Client: Which surface of the target does this minibinder cover?

Consultant: It lays its second and third helices across several strands, neighboring loops and a short basic helix of chloroplastic translation initiation factor IF-1 from Lamiales. All structures and outcomes here are computed, with no experimental support.

Client: The target sequence is: MTEQKWIHEGLITESLPNGMFRVQLDNGDVVLGYISGKIRRSFIRILPGDKVKIEGSRYDSTRGRIIYRLPKKDSKDSKKDSKDSKKDSKD

The 87-residue starting binder is: GEEEIEVEIDDEKMEKIIELLKAEKDELFDMAFYHYKGDMREAKRKGDEEKIREAKEDFRDTLNFILNQLRRNNPALFRRVMERLAQ

Computed backbone of the complex, before any changes:
């Protein structure tokens, strides 16, 4: 256990009040996410239909921080996500 | 609203905001503070000054968003925060 954090990919299904979002993870779970300050500063808009990376706590699997917006129309970009995961798994 | 504010939040102001908002049970603040602590812990363990700066910038941006929400949704608390920051 290196960080006691999880990182998943998910689909934004709903924008919520207070700058939060409903995110359906790849594993089927639904979590509440907020946009990281870095994304907010970059003027990246997060909308329903967007794919994201979201990170959270192992003790709180229902809430997380949205850290990255993925390209949603590129079928070949799924391998980039695998590279990112493999980099983490080397540790 | 249309008149978003941006507060320059240095380390001292950040500590004051943390102290006040920890007691308020704001879900967005609690989530953001948890991630800030984790970011800072990891950056300091590696001695990575750039990551320390990035963690603070990320948290400051989130705190500014929270302050704007308080201005709209809880103006009494917002005024209390701004008064503390003016000290």
């Amino acid at each position: 256990m290196t960080e006691q954090k999880w990182i998943h990919e998910g689909l934004i299904t709903e924008s919520l009040p207070n700058g939060m979002f409903r995110v359906q993870l790849d594993n089927g779970d639904v979590v509440l996410g907020y946009i990281s300050g870095k994304i907010r500063r970059s003027f990246i808009r997060i909308l329903p239909g967007d794919k994201v990376k979201i990170e959270g706590s192992r003790y709180d699997s229902t809430r997380g921080r949205i850290i990255y917006r993925l390209p949603k129309k590129d079928s070949k970009d799924s391998k980039k996500d695998s590279k990112d995961s493999k980099k983490d798994s080397k540790d | 609203g249309e008149e978003e504010i941006e507060v320059e939040i240095d380390d001292e102001k950040m500590e004051k905001i943390i102290e006040l908002l920890k007691a308020e049970k704001d879900e967005l603040f609690d989530m953001a503070f948890y991630h800030y602590k984790g970011d800072m812990r990891e950056a300091k363990r590696k001695g990575d000054e750039e990551k320390i700066r990035e963690a603070k910038e990320d948290f400051r941006d989130t705190l500014n968003f929270i302050l704007n929400q308080l201005r709209r949704n809880n103006p009494a608390l917002f005024r209390r925060v701004m008064e503390r920051l003016a000290q």

Consultant: Each trial is compared with the parent, meaning the best design so far. Mutations carry forward only when their design becomes the new parent.

Client: Trial 1 makes H35->D, E42->Y and D58->Q in the binder. On helix 2, H35 rests against target Y34, E55 and R65, and E42 grazes target E3. On helix 3, D58 hydrogen-bonds to the target backbone at G37 and K38 and forms a salt bridge with target R65. What happens?

Consultant: The design ranks lower. D35 contacts only target Y34, Y42 meets target E3, and Q58 merely leans on target S36. Losing the aspartate's polar network and some of the histidine's packing probably hurts.

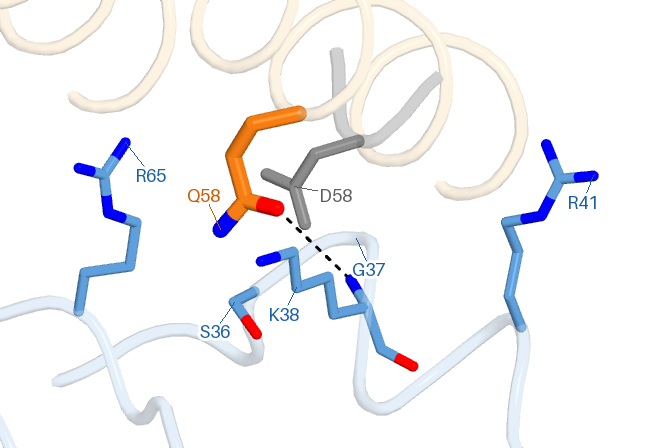
D58->Q near target G37, K38 and R65, with the old side chain gray, the new one orange and target residues blue. In every panel, a dashed line is a polar contact in that particular model; some don't hold up in repeat predictions, and the text doesn't count them.

Client: Trial 2 combines H35->D with G38->Y and D39->W. Binder G38 brushes target K5, while D39 pairs with target R65 but sits near the like-charged target E55. How does it fare?

Consultant: It is predicted to bind worse. D35 bonds to target K5 and Y34, Y38 lies against target K5, and W39 hydrogen-bonds to target E55. These additions apparently fail to replace the lost contacts with target R65.

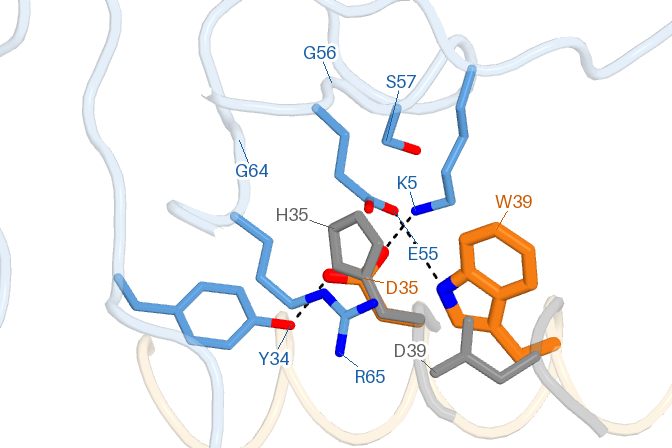
H35->D and D39->W beside target K5, Y34, E55 and R65.

Client: What about trial 3, with Y34->P, D58->A and N73->H? Binder Y34 touches target S57, D58 holds the start of the target's helix, and N73 has no stable partner.

Consultant: The calculation strongly disfavors it. P34 loses contact, and A58 and H73 only skim the target, although binder E4 gains a salt bridge to target R40. Proline may distort helix 2, and alanine cannot reproduce the aspartate's bonds.

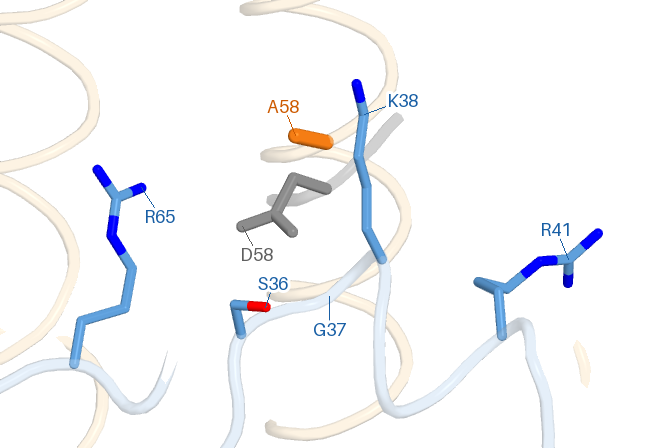
D58->A beside target G37, K38 and R65.

Client: Trial 4 makes E27->Q, E57->A and D58->Q. These acids pair with target R63, R41 and R65, respectively. What does neutralizing them do?

Consultant: The modelled interface deteriorates sharply. Q27 still touches target M20, and Q58 bonds to the backbone of target K38, but the salt bridges vanish. Removing so much negative charge opposite arginines is the likely cost.

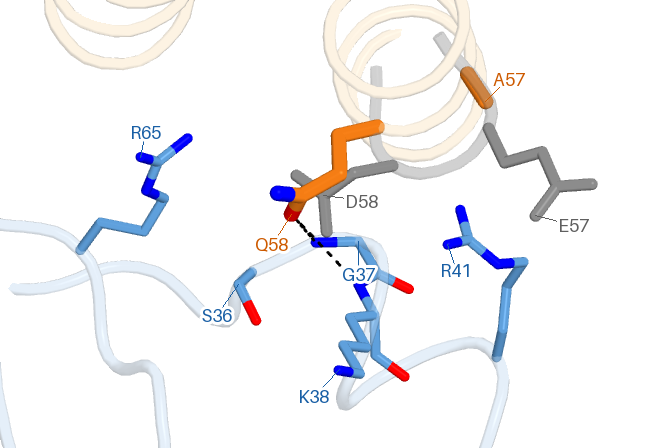
D58->Q and E57->A near target K38, R41 and R65.

Client: Trial 5 brings H35->F and Q69->V. The histidine lies on the target's strands, and Q69 hydrogen-bonds to the backbone of target N18. What follows?

Consultant: This ranks higher and becomes the parent. F35 keeps the histidine's partners and adds target G56 and G64. V69 stays against target N18, while binder T62 and N73 gain bonds to the target backbone at G37 and P17. Glycines leave room for a flat hydrophobic ring, which plausibly helps, though neither mutation is tested alone.

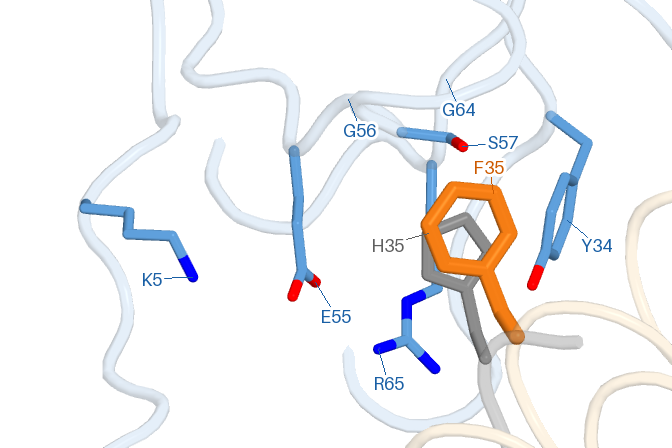
H35->F among target Y34, E55, G56, G64 and R65.

Client: In trial 6, L28->N and F35->V change two residues that touch target Y34. How does that compare?

Consultant: It ranks far lower, and no reliable binding arrangement emerges. There are no contacts to interpret, but a polar residue and a much smaller one could both erode the hydrophobic cover of that tyrosine.

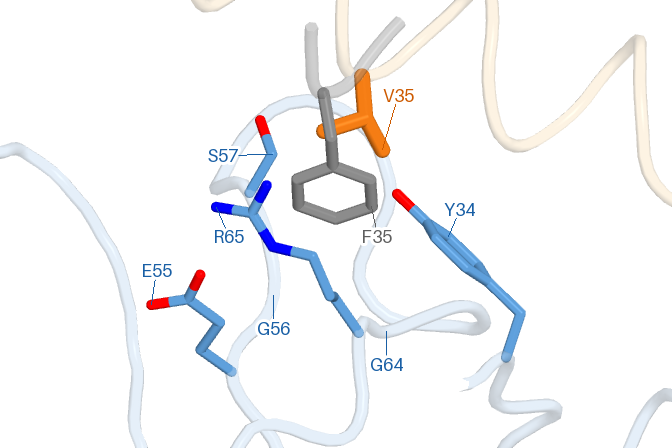
F35->V with target Y34, G56, G64 and R65.

Client: Trial 7 has G38->K, T62->V and N73->R. Binder G38 now lacks a consistent contact, T62 touches target Y34 and bonds to target G37, and N73 bonds to target P17. What is the result?

Consultant: The calculation favors it, so all three enter the parent. Binder K38 forms a salt bridge with target E55, V62 sits against target Y34, and R73 rests on target P17. The added charge pair and nonpolar packing may outweigh the lost hydrogen bonds.

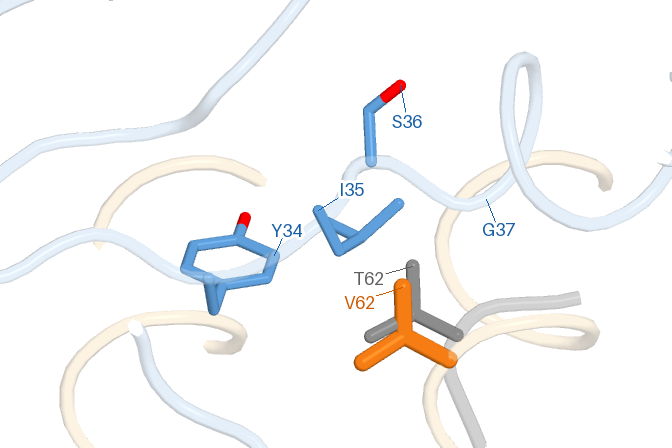
T62->V beside target Y34, S36 and G37.

Client: And trial 8, with E27->D, L28->R and E42->K? E27 contacts target M20 and R63, L28 lies on target Y34, and E42 scarcely reaches target E3.

Consultant: It underperforms badly in silico, with no dependable placement on the target. Aspartate may be too short for its partner, and R28 would bring positive charge to a hydrophobic contact on a basic surface.

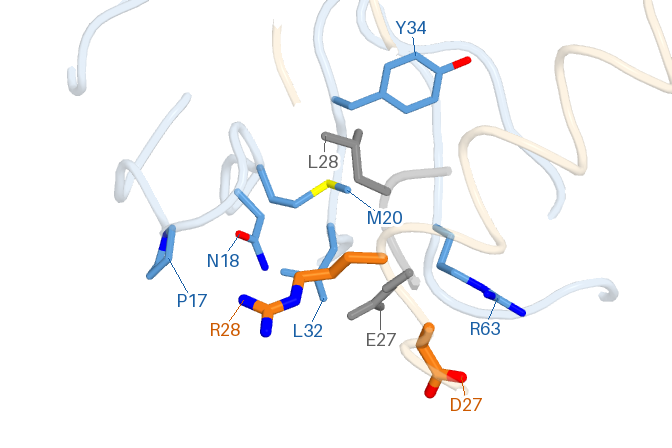
L28->R and E27->D with target M20, Y34 and R63.

Client: Trial 9 uses L28->M, A32->L and E57->L. The first two residues touch target Y34, and E57 pairs with target R41. What changes?

Consultant: Predicted binding is much worse. M28 shifts to target M20, L32 hardly reaches target Y34, and L57 touches target R41 without a salt bridge. Binder E27 and M31 also lose some packing, suggesting that extra bulk at position 32 displaces helix 2.

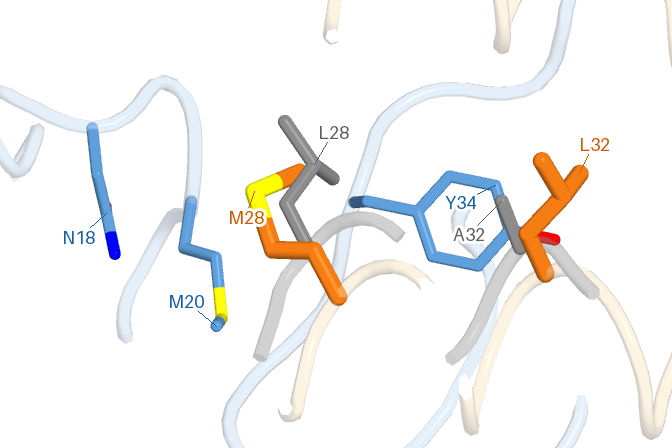
L28->M and A32->L near target M20 and Y34.

Client: Trial 10 makes L28->S, R45->E and F65->Y. L28 covers target Y34, R45 has no regular partner, and F65 meets target G19 and R40. Where does it rank?

Consultant: Far lower than the parent. Y65 adds a bond to the backbone of target G19 and contact with target I35, and binder D61 pairs with target R40. However, S28 touches target M20 instead of Y34, a loss that may outweigh those gains.

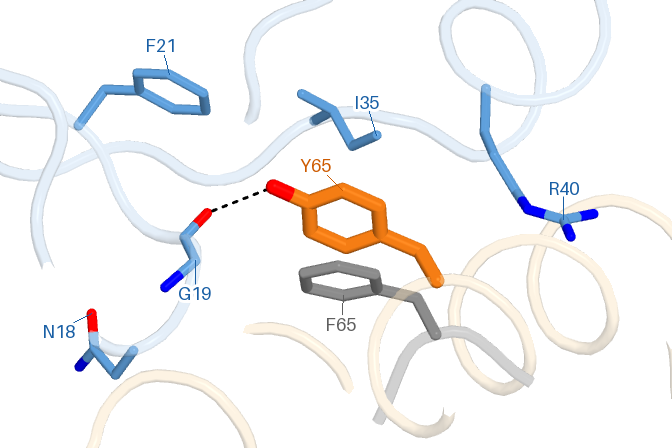
F65->Y beside target G19, I35 and R40.

Client: Trial 11 introduces F35->N, E42->H and R45->L. F35 spans the target's strands, whereas the other two make little or no contact. How does it do?

Consultant: The modelled interface deteriorates greatly. N35 bonds to target Y34 and touches target R65, while H42 and L45 engage nothing consistently. Binder Y34 leaves target S57, and binder K38 approaches the like-charged target R65. Losing the ring's broad packing is the likeliest cause.

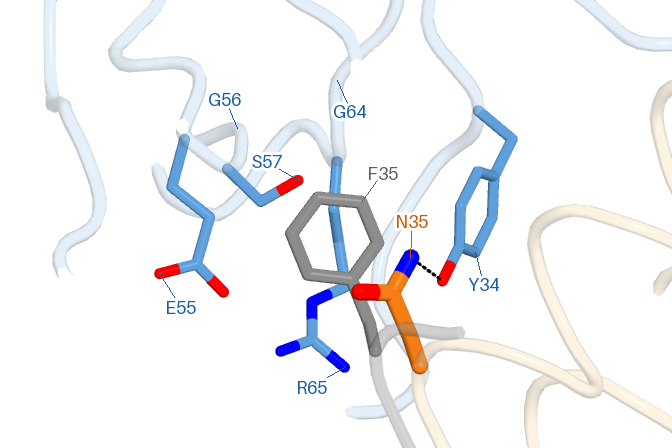
F35->N among target Y34, G56, G64 and R65.

Client: What of A32->V, F35->W and D39->N in trial 12? A32 and F35 both adjoin target Y34, and D39 pairs with target R65.

Consultant: They are heavily disfavored by the calculation, which finds no trustworthy pose. Enlarging two neighboring side chains may overcrowd the site, while asparagine gives up the charge facing that arginine.

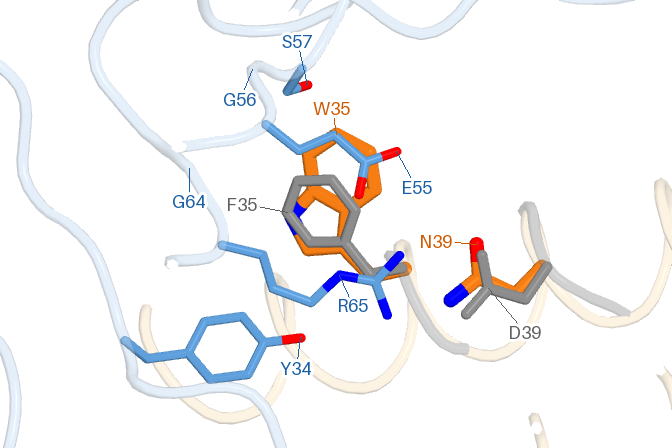
F35->W and D39->N, laid onto the parent's pose, near target Y34, E55 and R65.

Client: Trial 13 alters the same neighbors of target Y34 through A32->P and F35->Q. What is predicted?

Consultant: Much worse binding is predicted, and the binder's position is uncertain. Proline probably disrupts the helix, and glutamine offers no flat hydrophobic face.

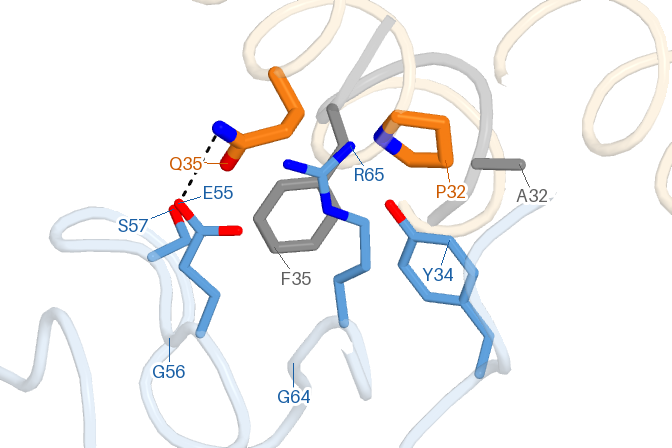
F35->Q and A32->P with target Y34, G56 and G64.

Client: Trial 14 tries F35->M, K38->Y and D39->Q, replacing the ring on the strands and the salt-bridge partners of target E55 and R65. How does it compare?

Consultant: It underperforms by a wide margin in silico. M35 retains only target Y34, Y38 grazes target Q4 and K5, and Q39 just reaches target R65. Reduced packing and lost charge pairing probably both contribute.

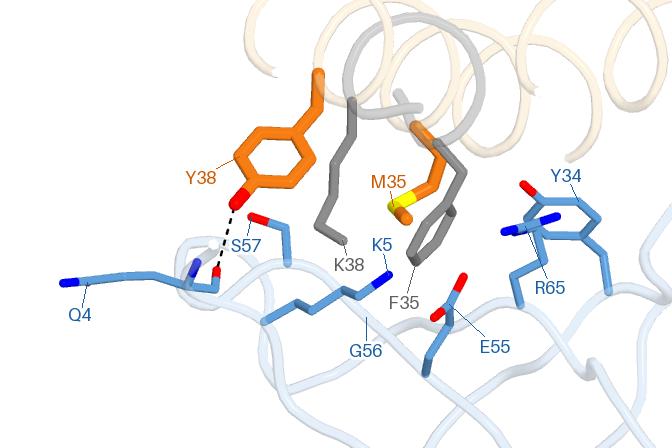
F35->M and K38->Y near target Q4, K5, Y34 and E55.

Client: Trial 15 combines F35->W, D61->N and F65->Y. F35 covers the strands, D61 touches target G37 and pairs with target R41, and F65 meets target G19 and R40. What happens?

Consultant: The design ranks much lower. W35 misses target S57 and G64, N61 trades its salt bridge for a bond to target G37, and Y65 keeps only target R40. Binder K38 also loses target E55, so tryptophan may be unsettling its surroundings.

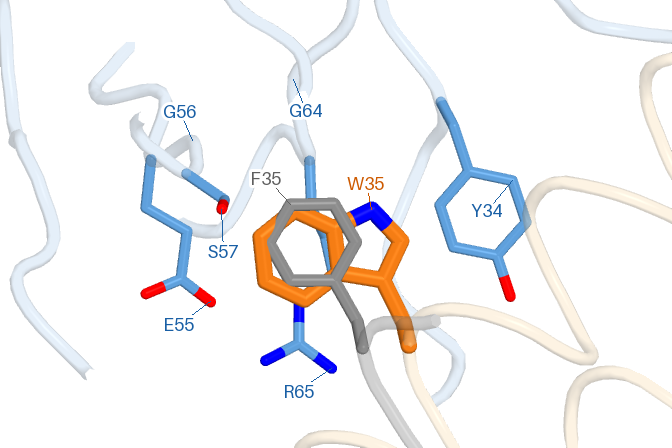
F35->W among target Y34, E55, G56 and R65.

Client: Trial 16 has E27->M, E57->Y and F65->L. The glutamates pair with target R63 and R41, and F65 lies against target G19 and R40. What is the outcome?

Consultant: It is disfavored by the calculation. M27 and Y57 touch the same arginines without salt bridges, L65 contacts only target R40, and binder M31 loses target G33. Packing alone may be a poor substitute for the charge at position 27.

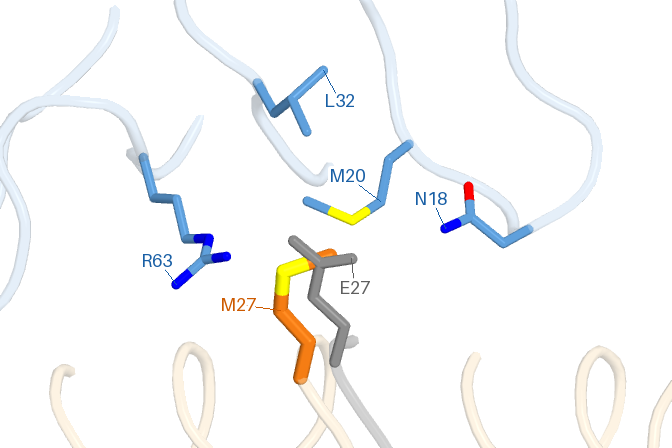
E27->M beside target M20 and R63.

Client: Trial 17 makes E57->R, D61->I and F65->A. Both acids pair with target R41, and F65 again starts against target G19 and R40. How does it fare?

Consultant: The modelled interface improves, making this the parent. I61 lies across target G37, R40 and R41, and A65 still touches target R40. R57 sits against target R41 despite their like charges, but binder E54 and D58 now pair with that arginine, D58 giving up its bonds to target G37 and R65. Broader nonpolar packing with reassigned salt bridges may explain the gain, though no single mutation can be credited.

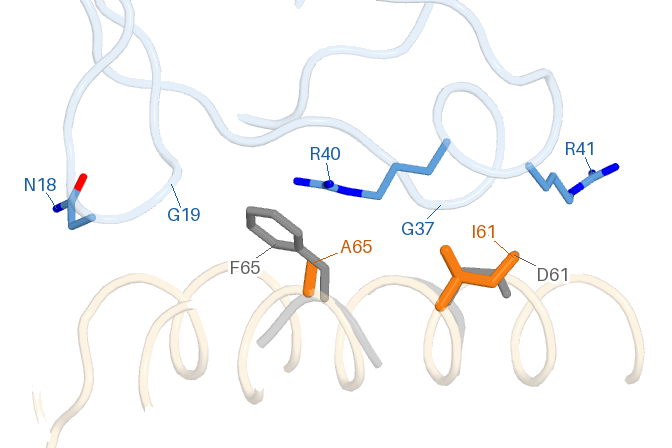
D61->I and F65->A near target G19, G37, R40 and R41.

Client: Trial 18 brings L28->A, A32->N and Y34->F. L28 and A32 touch target Y34, while the binder's own Y34 contacts target S57 and Y59 and bonds to the backbone of target R58. What results?

Consultant: It is predicted to bind far worse. A28 and N32 still touch target Y34, but binder F35 no longer does, and F34 keeps only target S57. The missing hydroxyl and disturbed packing are both plausible causes.

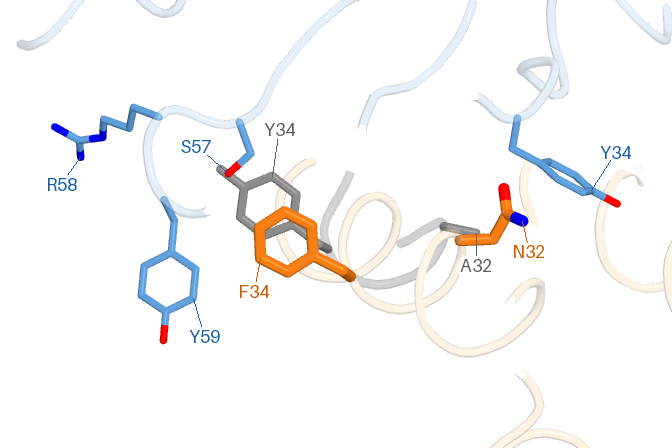
Y34->F and A32->N beside target Y34, S57, R58 and Y59.

Client: Which design is best overall?

Consultant: The one from trial 17, which ranks far higher than the start and has a confidently predicted interface. It carries H35->F, G38->K, E57->R, D61->I, T62->V, F65->A, Q69->V and N73->R.

Its sequence is: GEEEIEVEIDDEKMEKIIELLKAEKDELFDMAFYFYKKDMREAKRKGDEEKIREAKRDFRIVLNAILNVLRRRNPALFRRVMERLAQ

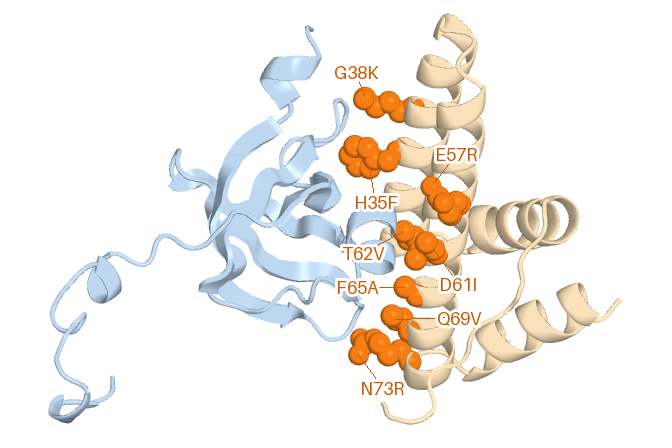
The final complex, with the target pale blue, the binder pale orange and side chains that differ from the start as orange spheres.

Client: So what does this target want from a binder?

Consultant: The predictions favor a closely fitted hydrophobic cluster around target Y34, built from binder L28, M31, a small A32, F35 and V62. Phenylalanine at 35 covers the target's strands more fully than any alternative with a modelled pose. Around this cluster, they favor complementary charges, with binder E27, K38 and D39 facing target R63, E55 and R65, respectively, and a tyrosine at binder position 34 bonding to the target's loop.

Against the target's basic helix, the preferred combination is a nonpolar I61 and a small A65, with the acids E54 and D58 serving target R41. Binder V69, R72 and R73 cover the target loop at P17 and N18.

Because mutations come in groups, the warnings are inferences. The calculations disfavor prolines in helix 2, larger residues at 32, replacing L28 or F35, and neutralizing E27, D39 or D58. An extra hydrogen bond at the edge does not appear to repay lost packing at the center.